Target, the hemerythrin-like domain-containing protein from Alphaproteobacteria: MSIFTWQDAYSVDEGMIDTQHKKLLKIAETLFNAVLAQKEEKYIESCFDDLLSYTQKHFNDEETYFKKIGSEKLSPHAEEHKVLATELQNVWQMELLGFNDEKGRELLTWVEDRLIPHMMIDDSEAFHSAKD
Binder, the 93-residue starting design and first parent sequence: QSLESMSKEELLERYRRRRTRAKTYNARADRFLARSDATTPAGYRAEIAEAQAKLDALEARKAASDEDDEDLNSEIQYYKVLLEGLYIRLRAL

In silico complex, binder last:
């Protein structure tokens, strides 16, 4: 069983947020598997570009949605998104430079320690703090 | 216990604990970097060498253990995050 496998308990809105979270986990899994399989460097870089691009798109869409519904958590949520995006870039920089012996391990750690907690806890709090 | 067998409440506790531990080792690394007076490539390389030696010893301890040790894992992650920050500073010179 993989940490990238969607759990029903991760659900926030049964809509756009959940759809994009599922896709985000799938894109992250594709990158991780490419690293483990030692695919060509250019292909692995394209997988990372996909993950970073989709992460930024998802964060932007989520912020737009939270603004539309009047979430009281919008501002701190947007700041957390900036931190997460920076962390992902730093993790990739270290993976690309080969500073540890176990390829993909830091990506897994970031997903498990930062991304999933953000999805399950912070996104849920922001969604449920919306004004009617 | 596998992730699929956990209740929502068990998953929430797991991820709250992981988030708390991550914020702690990130903050510790930030404090080290804020206090560092290294300003030269040699200074940063010395700090990198010391942090790498600590990380290597911790990884060896983890490889020798059959059990998941959350405190050991957090210490390992502290040094990895610290090394990331030191390399970024070194490359900026």
């Amino acid at each position: 069983m993989s940490i990238f496998t969607w759990q029903d308990a991760y659900s926030v809105d049964e809509g756009m947020i959940d759809t994009q979270h599922k896709k985000l986990l799938k894109i992250a899994e594709t990158l991780f598997n490419a690293v483990l399989a030692q695919k060509e460097e250019k292909y692995i870089e394209s997988c990372f570009d996909d993950l970073l691009s989709y992460t930024q798109k998802h964060f932007n869409d989520e912020e737009t949605y939270f603004k539309k519904i009047g979430s009281e958590k919008l501002s701190p949520h947007a700041e957390e998104h900036k931190v997460l995006a920076t962390e992902l870039q730093n993790v990739w920089q270290m993976e690309l430079l080969g500073f540890n012996d176990e390829k993909g391990r830091e990506l897994l750690t970031w997903v498990e320690d930062r991304l999933i907690p953000h999805m399950m806890i912070d996104d849920s709090e922001a969604f449920h703090s919306a004004k009617d | 216990q596998s992730l699929e067998s956990m209740s929502k409440e068990e998953l929430l506790e797991r991820y709250r604990r992981r988030r708390t531990r991550a914020k702690t080792y990130n903050a510790r690394a930030d404090r080290f970097l804020a206090r560092s007076d290294a300003t030269t490539p040699a200074g940063y390389r010395a700090e990198i060498a010391e942090a790498q030696a600590k990380l290597d010893a911790l990884e060896a301890r983890k490889a020798a253990s059959d059990e998941d040790d959350e405190d050991l894992n957090s210490e390992i992650q502290y040094y990895k995050v610290l090394l990331e920050g030191l390399y970024i500073r070194l490359r900026a010179l």
Every structure and binding outcome below was computed from modeled complexes of target and binder; none was measured.

The Thr24→Gly edit was predicted to spare affinity for the target, leaving it about where it had been. The parent sequence was kept. Thr24 sat in the binder's first helix and had no steady contact with the target, and Gly24 had none either. The small polar side chain was probably not contributing to the interface, so removing it cost little. Glycine can loosen a helix, but no such penalty showed in the prediction.

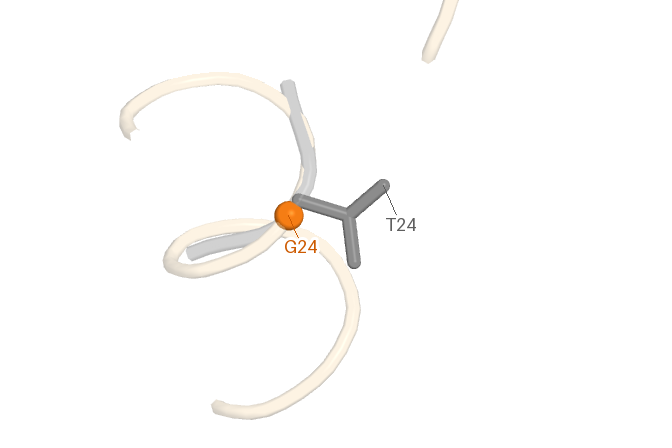
Close-up of Thr24→Gly, with the old side chain in gray and the new one in orange; target residues are drawn in blue in these views, but none is close enough to appear here. Only one of the repeated predictions is pictured each time, with dashes for its possible hydrogen bonds; only those that persist from model to model count as bonds in the text.

With Arg91→Tyr adopted, the target was predicted to be held more tightly. This edit was carried forward into a new parent sequence. Position 91 lies near the end of the binder's third helix. Arg91 had made only slight contact with the target's Gln93 and Leu97, whereas Tyr91 packed against the target's Leu97 and Phe99. An aromatic ring probably suits this greasy patch better than a charged, flexible chain. Elsewhere, the binder's Lys62 and Lys80 no longer sat close to the target's Arg105, a like charge.

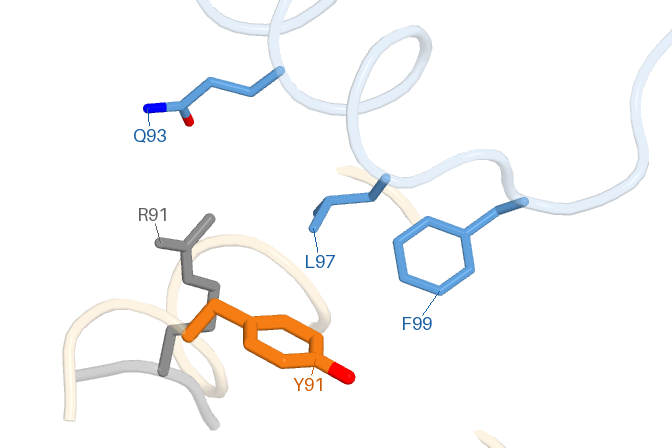
Close-up of Arg91→Tyr with target residues Gln93, Leu97 and Phe99.

The next candidate carried Tyr87→Arg, and it was predicted to underperform the parent sequence in binding the target. The edit was dropped. Tyr87, one turn before Tyr91 on the third helix, had packed against the target's Met94 and Phe99. Arg87 managed only a glancing contact with the target's Leu96, and the neighboring Tyr91 lost its packing on Phe99. The binder's Lys80 gained a salt bridge with the target's Glu102, but that did not rescue the prediction. The likely reason is that a charged side chain replaced an aromatic one on a hydrophobic surface.

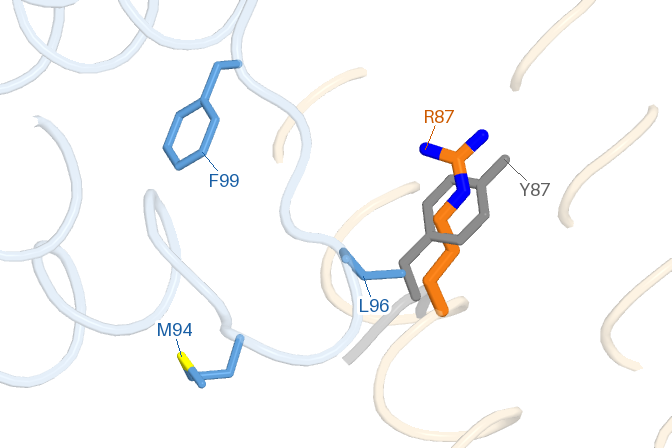
Close-up of Tyr87→Arg with target residues Met94, Leu96 and Phe99.

For the variant combining Leu3→Phe, Arg14→Glu and Arg16→Asn, binding to the target was predicted to deteriorate greatly. The parent sequence stood. In that parent, Leu3, in the loop before the first helix, packed on the target's Ile3; Arg14 formed a salt bridge with the target's Glu112; and Arg16 lay against the target's Ile121. The model found no reliable placement for the variant, so its new contacts could not be read. Glu14 would bring a negative charge toward Glu112, a plausible source of trouble, but the three edits were never separated.

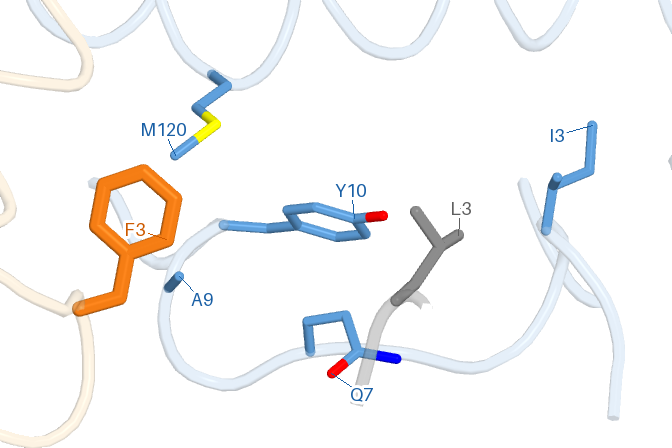
Close-up of Leu3→Phe, laid onto the earlier design's pose, with target residues Ile3, Gln7, Ala9, Tyr10 and Met120.

The edits Tyr25→Phe, Lys80→Phe and Leu83→Ala together were predicted to compromise affinity for the target severely, and none was kept. Tyr25, on the first helix, had hydrogen-bonded to the target's Asp113; Phe25 had no steady contact. On the third helix, Lys80 had paired with the target's Glu106, while Phe80 packed on Phe99 instead. Leu83 had touched nothing steadily, and Ala83 packed on Phe99. The new greasy contacts apparently did not repay the lost polar ones, since phenylalanine can offer neither a side-chain hydrogen bond nor a charge. Which edit did the most harm remained unknown.

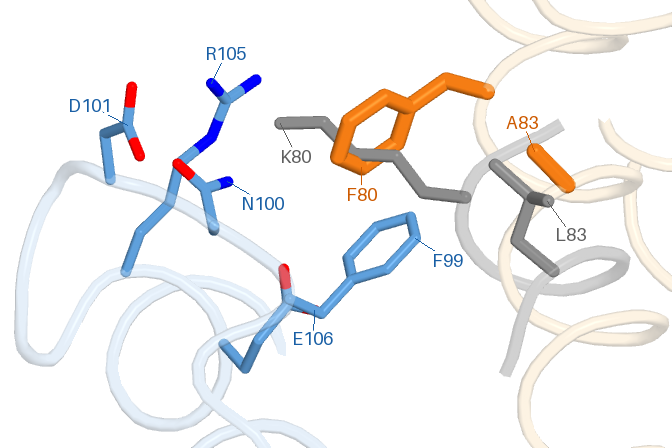
Close-up of Lys80→Phe and Leu83→Ala with target residues Phe99, Asn100, Asp101, Arg105 and Glu106.

With Arg16→Lys adopted, the target was predicted to be held about equally tightly. The parent sequence did not change. Arg16 sat on the first helix against the target's Ile121, and Lys16 kept that same contact. Both side chains are long and positively charged, which probably explains the tolerance. Two contacts shifted elsewhere: the binder's Arg21 gained a salt bridge with the target's Asp113, and its Glu4 stopped packing on the target's Met1.

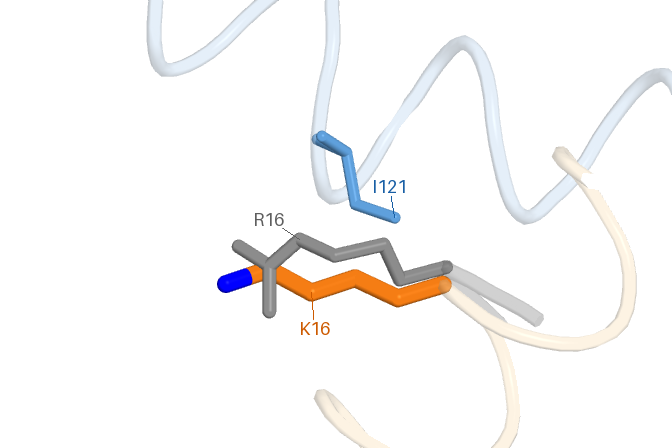
Close-up of Arg16→Lys with target residue Ile121.

The following candidate carried Leu11→Phe, Tyr25→Lys and Gln77→Met, and it was predicted to fall far below the parent sequence in binding the target. The edits were set aside. Leu11, on the first helix, had packed on the target's Met120; Tyr25 had hydrogen-bonded to Asp113; and Gln77, at the start of the third helix, had packed on Thr109. No trustworthy arrangement emerged for the variant, so the fate of these contacts stayed open. Lys25 could in principle attract Asp113, so charge alone does not account for the result, and the three edits cannot be told apart.

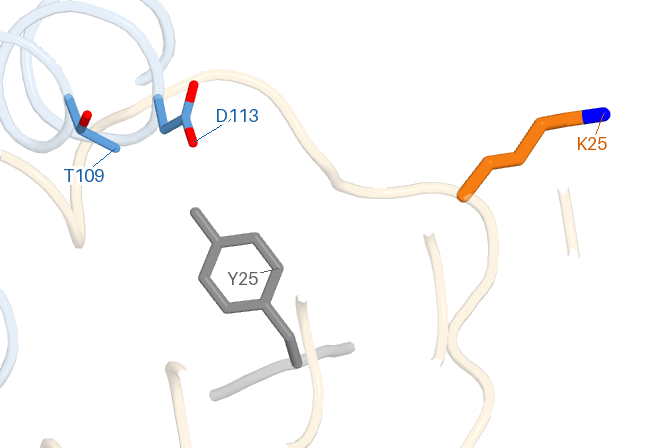
Close-up of Tyr25→Lys, laid onto the earlier design's pose, with target residues Thr109 and Asp113.

For the Tyr15→Met, Arg18→Asp variant, binding to the target was predicted to deteriorate sharply. Neither edit was carried forward. Both positions face the target from the first helix. Tyr15 had hydrogen-bonded to the target's Tyr10 and packed on Tyr10, Ile116, Pro117 and Met120, while Arg18 had formed salt bridges with Glu112 and Asp113. The model could not place the variant with confidence. Asp18 would set a negative charge near two others, a likely problem, though the loss of the aromatic ring at position 15 may have contributed as well.

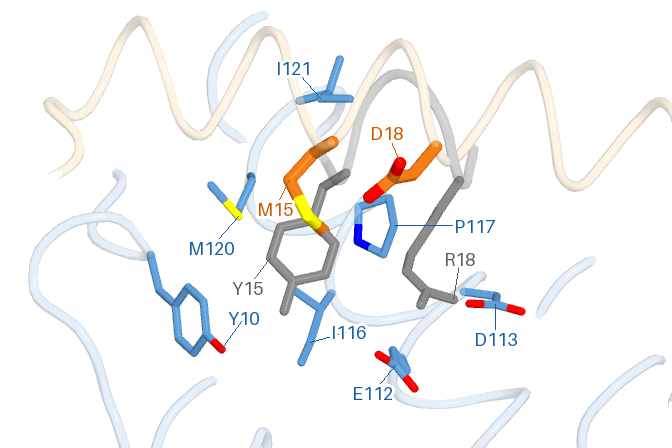
Close-up of Tyr15→Met and Arg18→Asp with target residues Tyr10, Glu112, Asp113, Ile116, Pro117, Met120 and Ile121.

The edits Leu3→Ser, Glu4→Arg and Lys23→Arg were together predicted to compromise affinity for the target by a wide margin. The parent sequence remained in place. Leu3 and Glu4, in the leading loop, had packed on the target's Ile3 and Met1; Ser3 and Arg4 held nothing steadily. Lys23, on the first helix, had paired with the target's Glu80, and Arg23 paired with Asp122 instead, still close to the like-charged Arg114. The whole binder shifted in the model, and Tyr15 lost its contacts with Tyr10. Small, polar Ser3 probably gripped Ile3 poorly, but the shift blurs any assignment of blame.

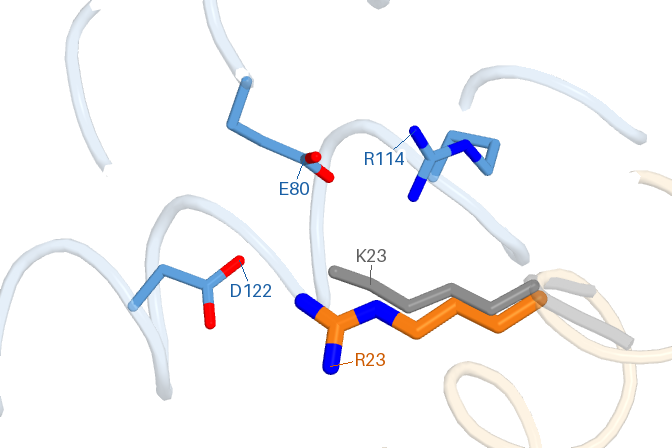
Close-up of Lys23→Arg with target residues Glu80, Arg114 and Asp122.

With Arg14→Tyr and Gln77→Arg adopted, the target was predicted to be held more tightly. Both edits passed into the new parent sequence. On the first helix, Arg14 had made a salt bridge with the target's Glu112; Tyr14 replaced it with a hydrogen bond to the same residue. On the third helix, Gln77 had packed on Thr109; Arg77 kept that packing and added a salt bridge with Glu106. The binder's Arg18 also came to pack on Asp113. The new opposite-charge pair at position 77 is a reasonable explanation, but the two edits arrived together and share the credit.

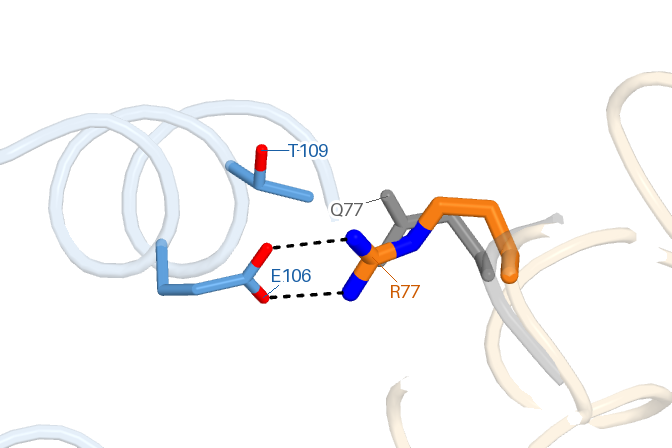
Close-up of Gln77→Arg with target residues Glu106 and Thr109.

The next candidate, carrying Tyr15→Phe and Arg35→Lys, was predicted to match the parent sequence in binding the target. Neither edit was taken up, so Tyr15 stayed for the time being. Phe15 lost the hydrogen bond to the target's Tyr10 but still packed on Tyr10, Ile116, Pro117 and Met120, and it added Ile3. Keeping the aromatic ring probably made up for the missing hydroxyl. Position 35, farther along the first helix, had no steady target contact with either side chain.

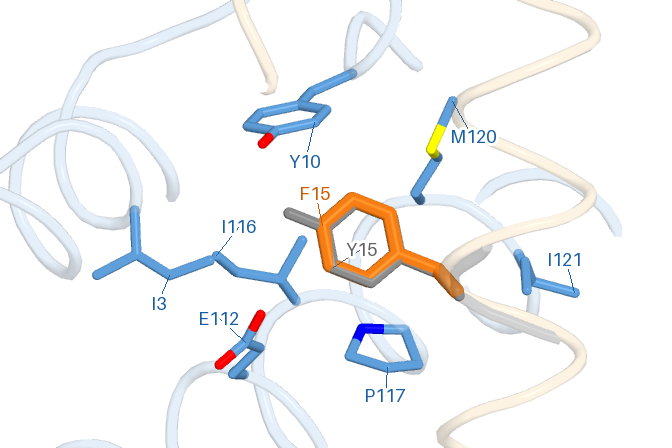
Close-up of Tyr15→Phe with target residues Ile3, Tyr10, Glu112, Ile116, Pro117, Met120 and Ile121.

For the Lys80→Arg variant, binding to the target was predicted to persist nearly unchanged. The parent sequence was retained. In this parent, Lys80 on the third helix only grazed the target's Glu106. Arg80 packed on the target's Arg105 instead, close to its like charge, and the binder's Arg77 also drew near Arg105. The swap kept the positive charge, and the new packing may have offset the crowding of like charges.

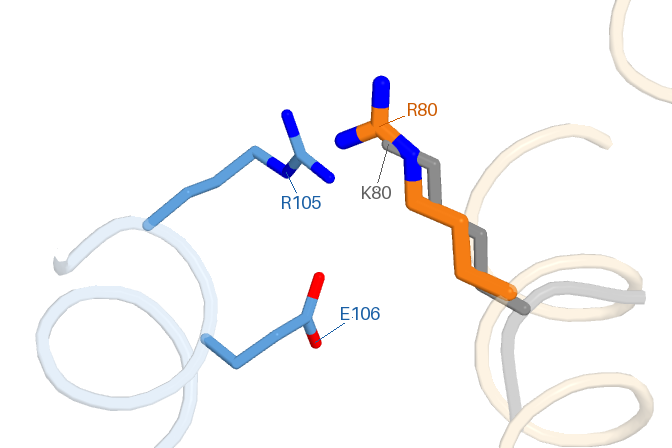
Close-up of Lys80→Arg with target residues Arg105 and Glu106.

The edits Tyr14→Arg, Tyr15→Phe and Lys23→Glu were together predicted to compromise affinity for the target severely. They were not carried forward. Tyr14 had hydrogen-bonded to the target's Glu112, but Arg14 found no steady partner. Phe15 kept Ile116, Pro117 and Met120 but lost Tyr10. Lys23 had only brushed Glu80 and Arg114, and Glu23 held neither. Leu11 also came away from Met120, and Arg18 from Asp113. Phe15 had been tolerated alongside Arg35→Lys, so the other two edits are likelier culprits, though neither was isolated.

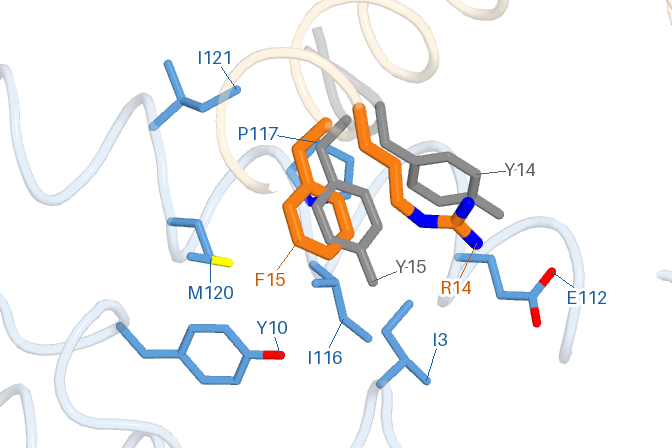
Close-up of Tyr15→Phe and Tyr14→Arg with target residues Ile3, Tyr10, Glu112, Ile116, Pro117, Met120 and Ile121.

With Leu12→Glu, Lys23→Phe and Arg77→His adopted, the target was predicted to be held far more weakly. The parent sequence was kept. Leu12, on the first helix, had packed on the target's Met120; Lys23 had made light contact with Glu80 and Arg114; and Arg77 had bridged to Glu106 while packing on Thr109. The model gave no dependable placement from which to read replacements. A charged Glu12 probably suits greasy Met120 badly, but the separate effects of the three edits are unresolved.

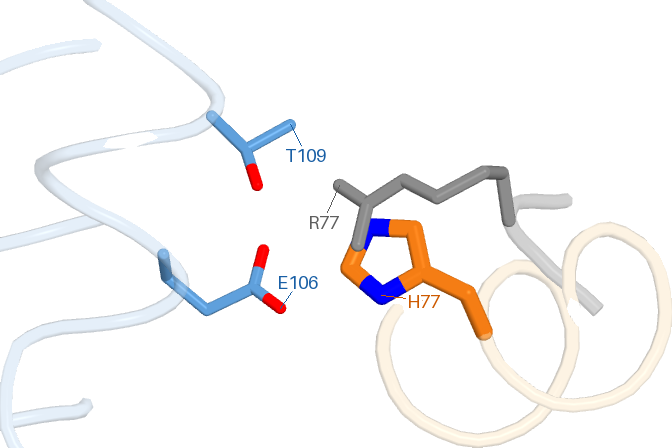
Close-up of Arg77→His, laid onto the earlier design's pose, with target residues Glu106 and Thr109.

The next candidate carried Ile88→Phe, and it was predicted to underperform the parent sequence in binding the target. The edit was discarded. Ile88, on the third helix between Tyr87 and Tyr91, had packed on the target's Asn90. Phe88 packed on Gln93 instead. The bulkier ring may simply have been too large for the space Ile88 had filled, although the contacts show only an exchange of one polar neighbor for another.

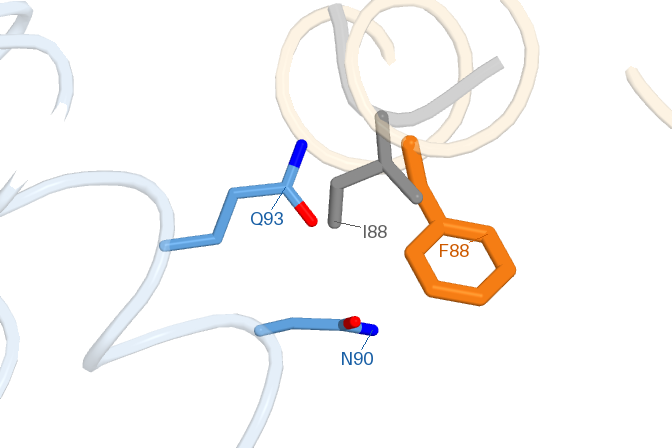
Close-up of Ile88→Phe with target residues Asn90 and Gln93.

For the variant with Tyr15→Phe, Arg19→Gln and Glu84→Arg, binding to the target was predicted to improve. All three edits entered the new parent sequence. Phe15 again traded the hydrogen bond to the target's Tyr10 for added packing on Ile3, keeping its other contacts. Gln19, on the first helix, held Pro117 and replaced a salt bridge to Asp122 with a hydrogen bond, while losing Ile121. On the third helix, Glu84 had packed on Asn90 and Met94; Arg84 kept both, added Val91 and formed a salt bridge with Glu106. The binder's Arg16 also bridged to Glu125. The charge reversal at position 84 is a plausible contributor, but the gain belongs to the set.

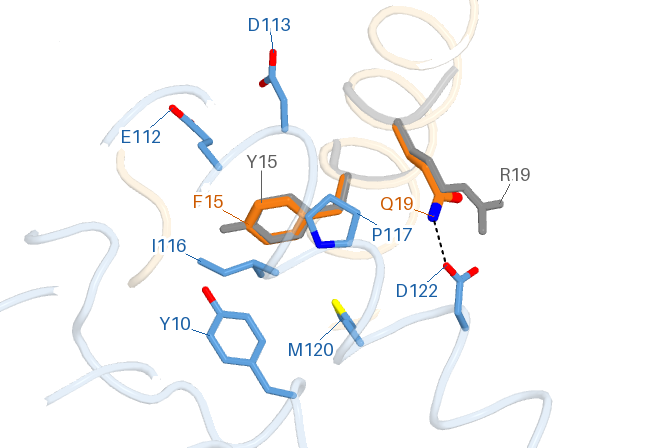
Close-up of Tyr15→Phe and Arg19→Gln with target residues Tyr10, Glu112, Asp113, Ile116, Pro117, Met120 and Asp122.

The edits Phe15→Ile, Lys23→Tyr and Arg77→Tyr were together predicted to compromise affinity for the target badly. The parent sequence stayed as it was. Phe15 had packed on the target's Ile3, Tyr10, Ile116, Pro117 and Met120; Lys23 had sat near the like-charged Arg114; and Arg77 had bridged to Glu106. No convincing placement was modeled, so the new contacts are unknown. Tyr77 cannot supply the positive charge that paired with Glu106, and Ile15 lacks an aromatic ring; either could have mattered.

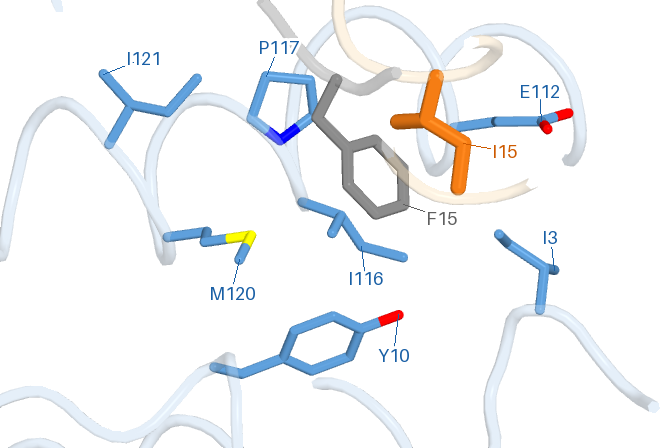
Close-up of Phe15→Ile, laid onto the earlier design's pose, with target residues Ile3, Tyr10, Glu112, Ile116, Pro117, Met120 and Ile121.

With Asn26→Lys adopted, the target was predicted to be held far more weakly, and the edit was rejected. Asn26, on the first helix, had hydrogen-bonded to the target's Glu87, whereas Lys26 barely reached it. Other contacts loosened too: Glu4 with Met1, Tyr25 with Asp113, and Arg84 with Val91. A positive charge near Glu87 might have been expected to help, so charge alone does not explain the drop. The longer side chain may have fitted poorly.

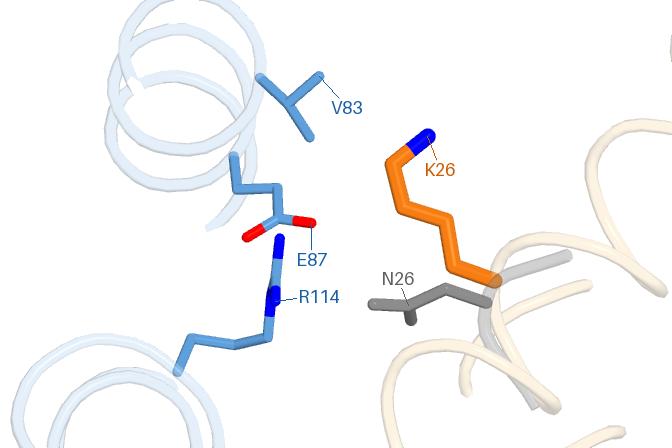
Close-up of Asn26→Lys with target residues Val83, Glu87 and Arg114.

The overall best was therefore the parent sequence that Asn26→Lys had failed to improve. It combined Arg14→Tyr, Tyr15→Phe, Arg19→Gln, Gln77→Arg, Glu84→Arg and Arg91→Tyr, and was predicted to bind far better than the starting design: QSLESMSKEELLEYFRRRQTRAKTYNARADRFLARSDATTPAGYRAEIAEAQAKLDALEARKAASDEDDEDLNSEIRYYKVLLRGLYIRLYAL

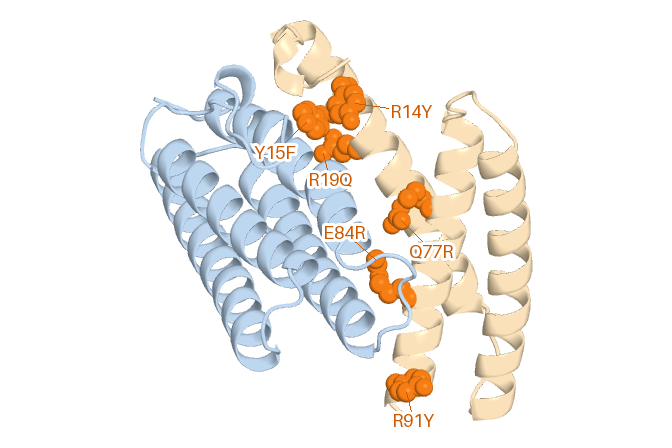
The whole final complex, with the target in pale blue, the binder in pale orange and the side chains that differ from the start shown as orange spheres.

Taken together, the predictions favor a binder that lays two helices on this target, each mixing greasy and charged contacts. On the first helix, position 15 wants an aromatic ring against Tyr10, Ile116, Pro117 and Met120: Tyr and Phe both served, while Met and Ile appeared only in failed combinations. Leu3, Leu11 and Leu12 supply further greasy contacts, and every set that replaced one of them fared far worse, though never in isolation. Arg18 faces the acidic pair Glu112 and Asp113, where a negative side chain is best avoided. Position 16 accepts Arg or Lys, and Tyr14 does well beside Glu112. Tyr25 and Lys23 are safest left alone, since every set that changed them failed. Asn26 has the clearest warning, because Lys failed there as a single edit.

On the third helix, Tyr87 and Tyr91 should stay aromatic over Met94, Leu97 and Phe99; single edits support both. Ile88 is preferable to Phe. Positive side chains at 77 and 84 suit Glu106, though each arrived with other edits, and position 80 tolerates Lys or Arg. What to avoid, then, is acid facing the target's acidic patch, charge on its greasy surfaces, and bulk where a smaller side chain already fits. Positions without steady contact, such as 24, leave more freedom, but offer little to gain.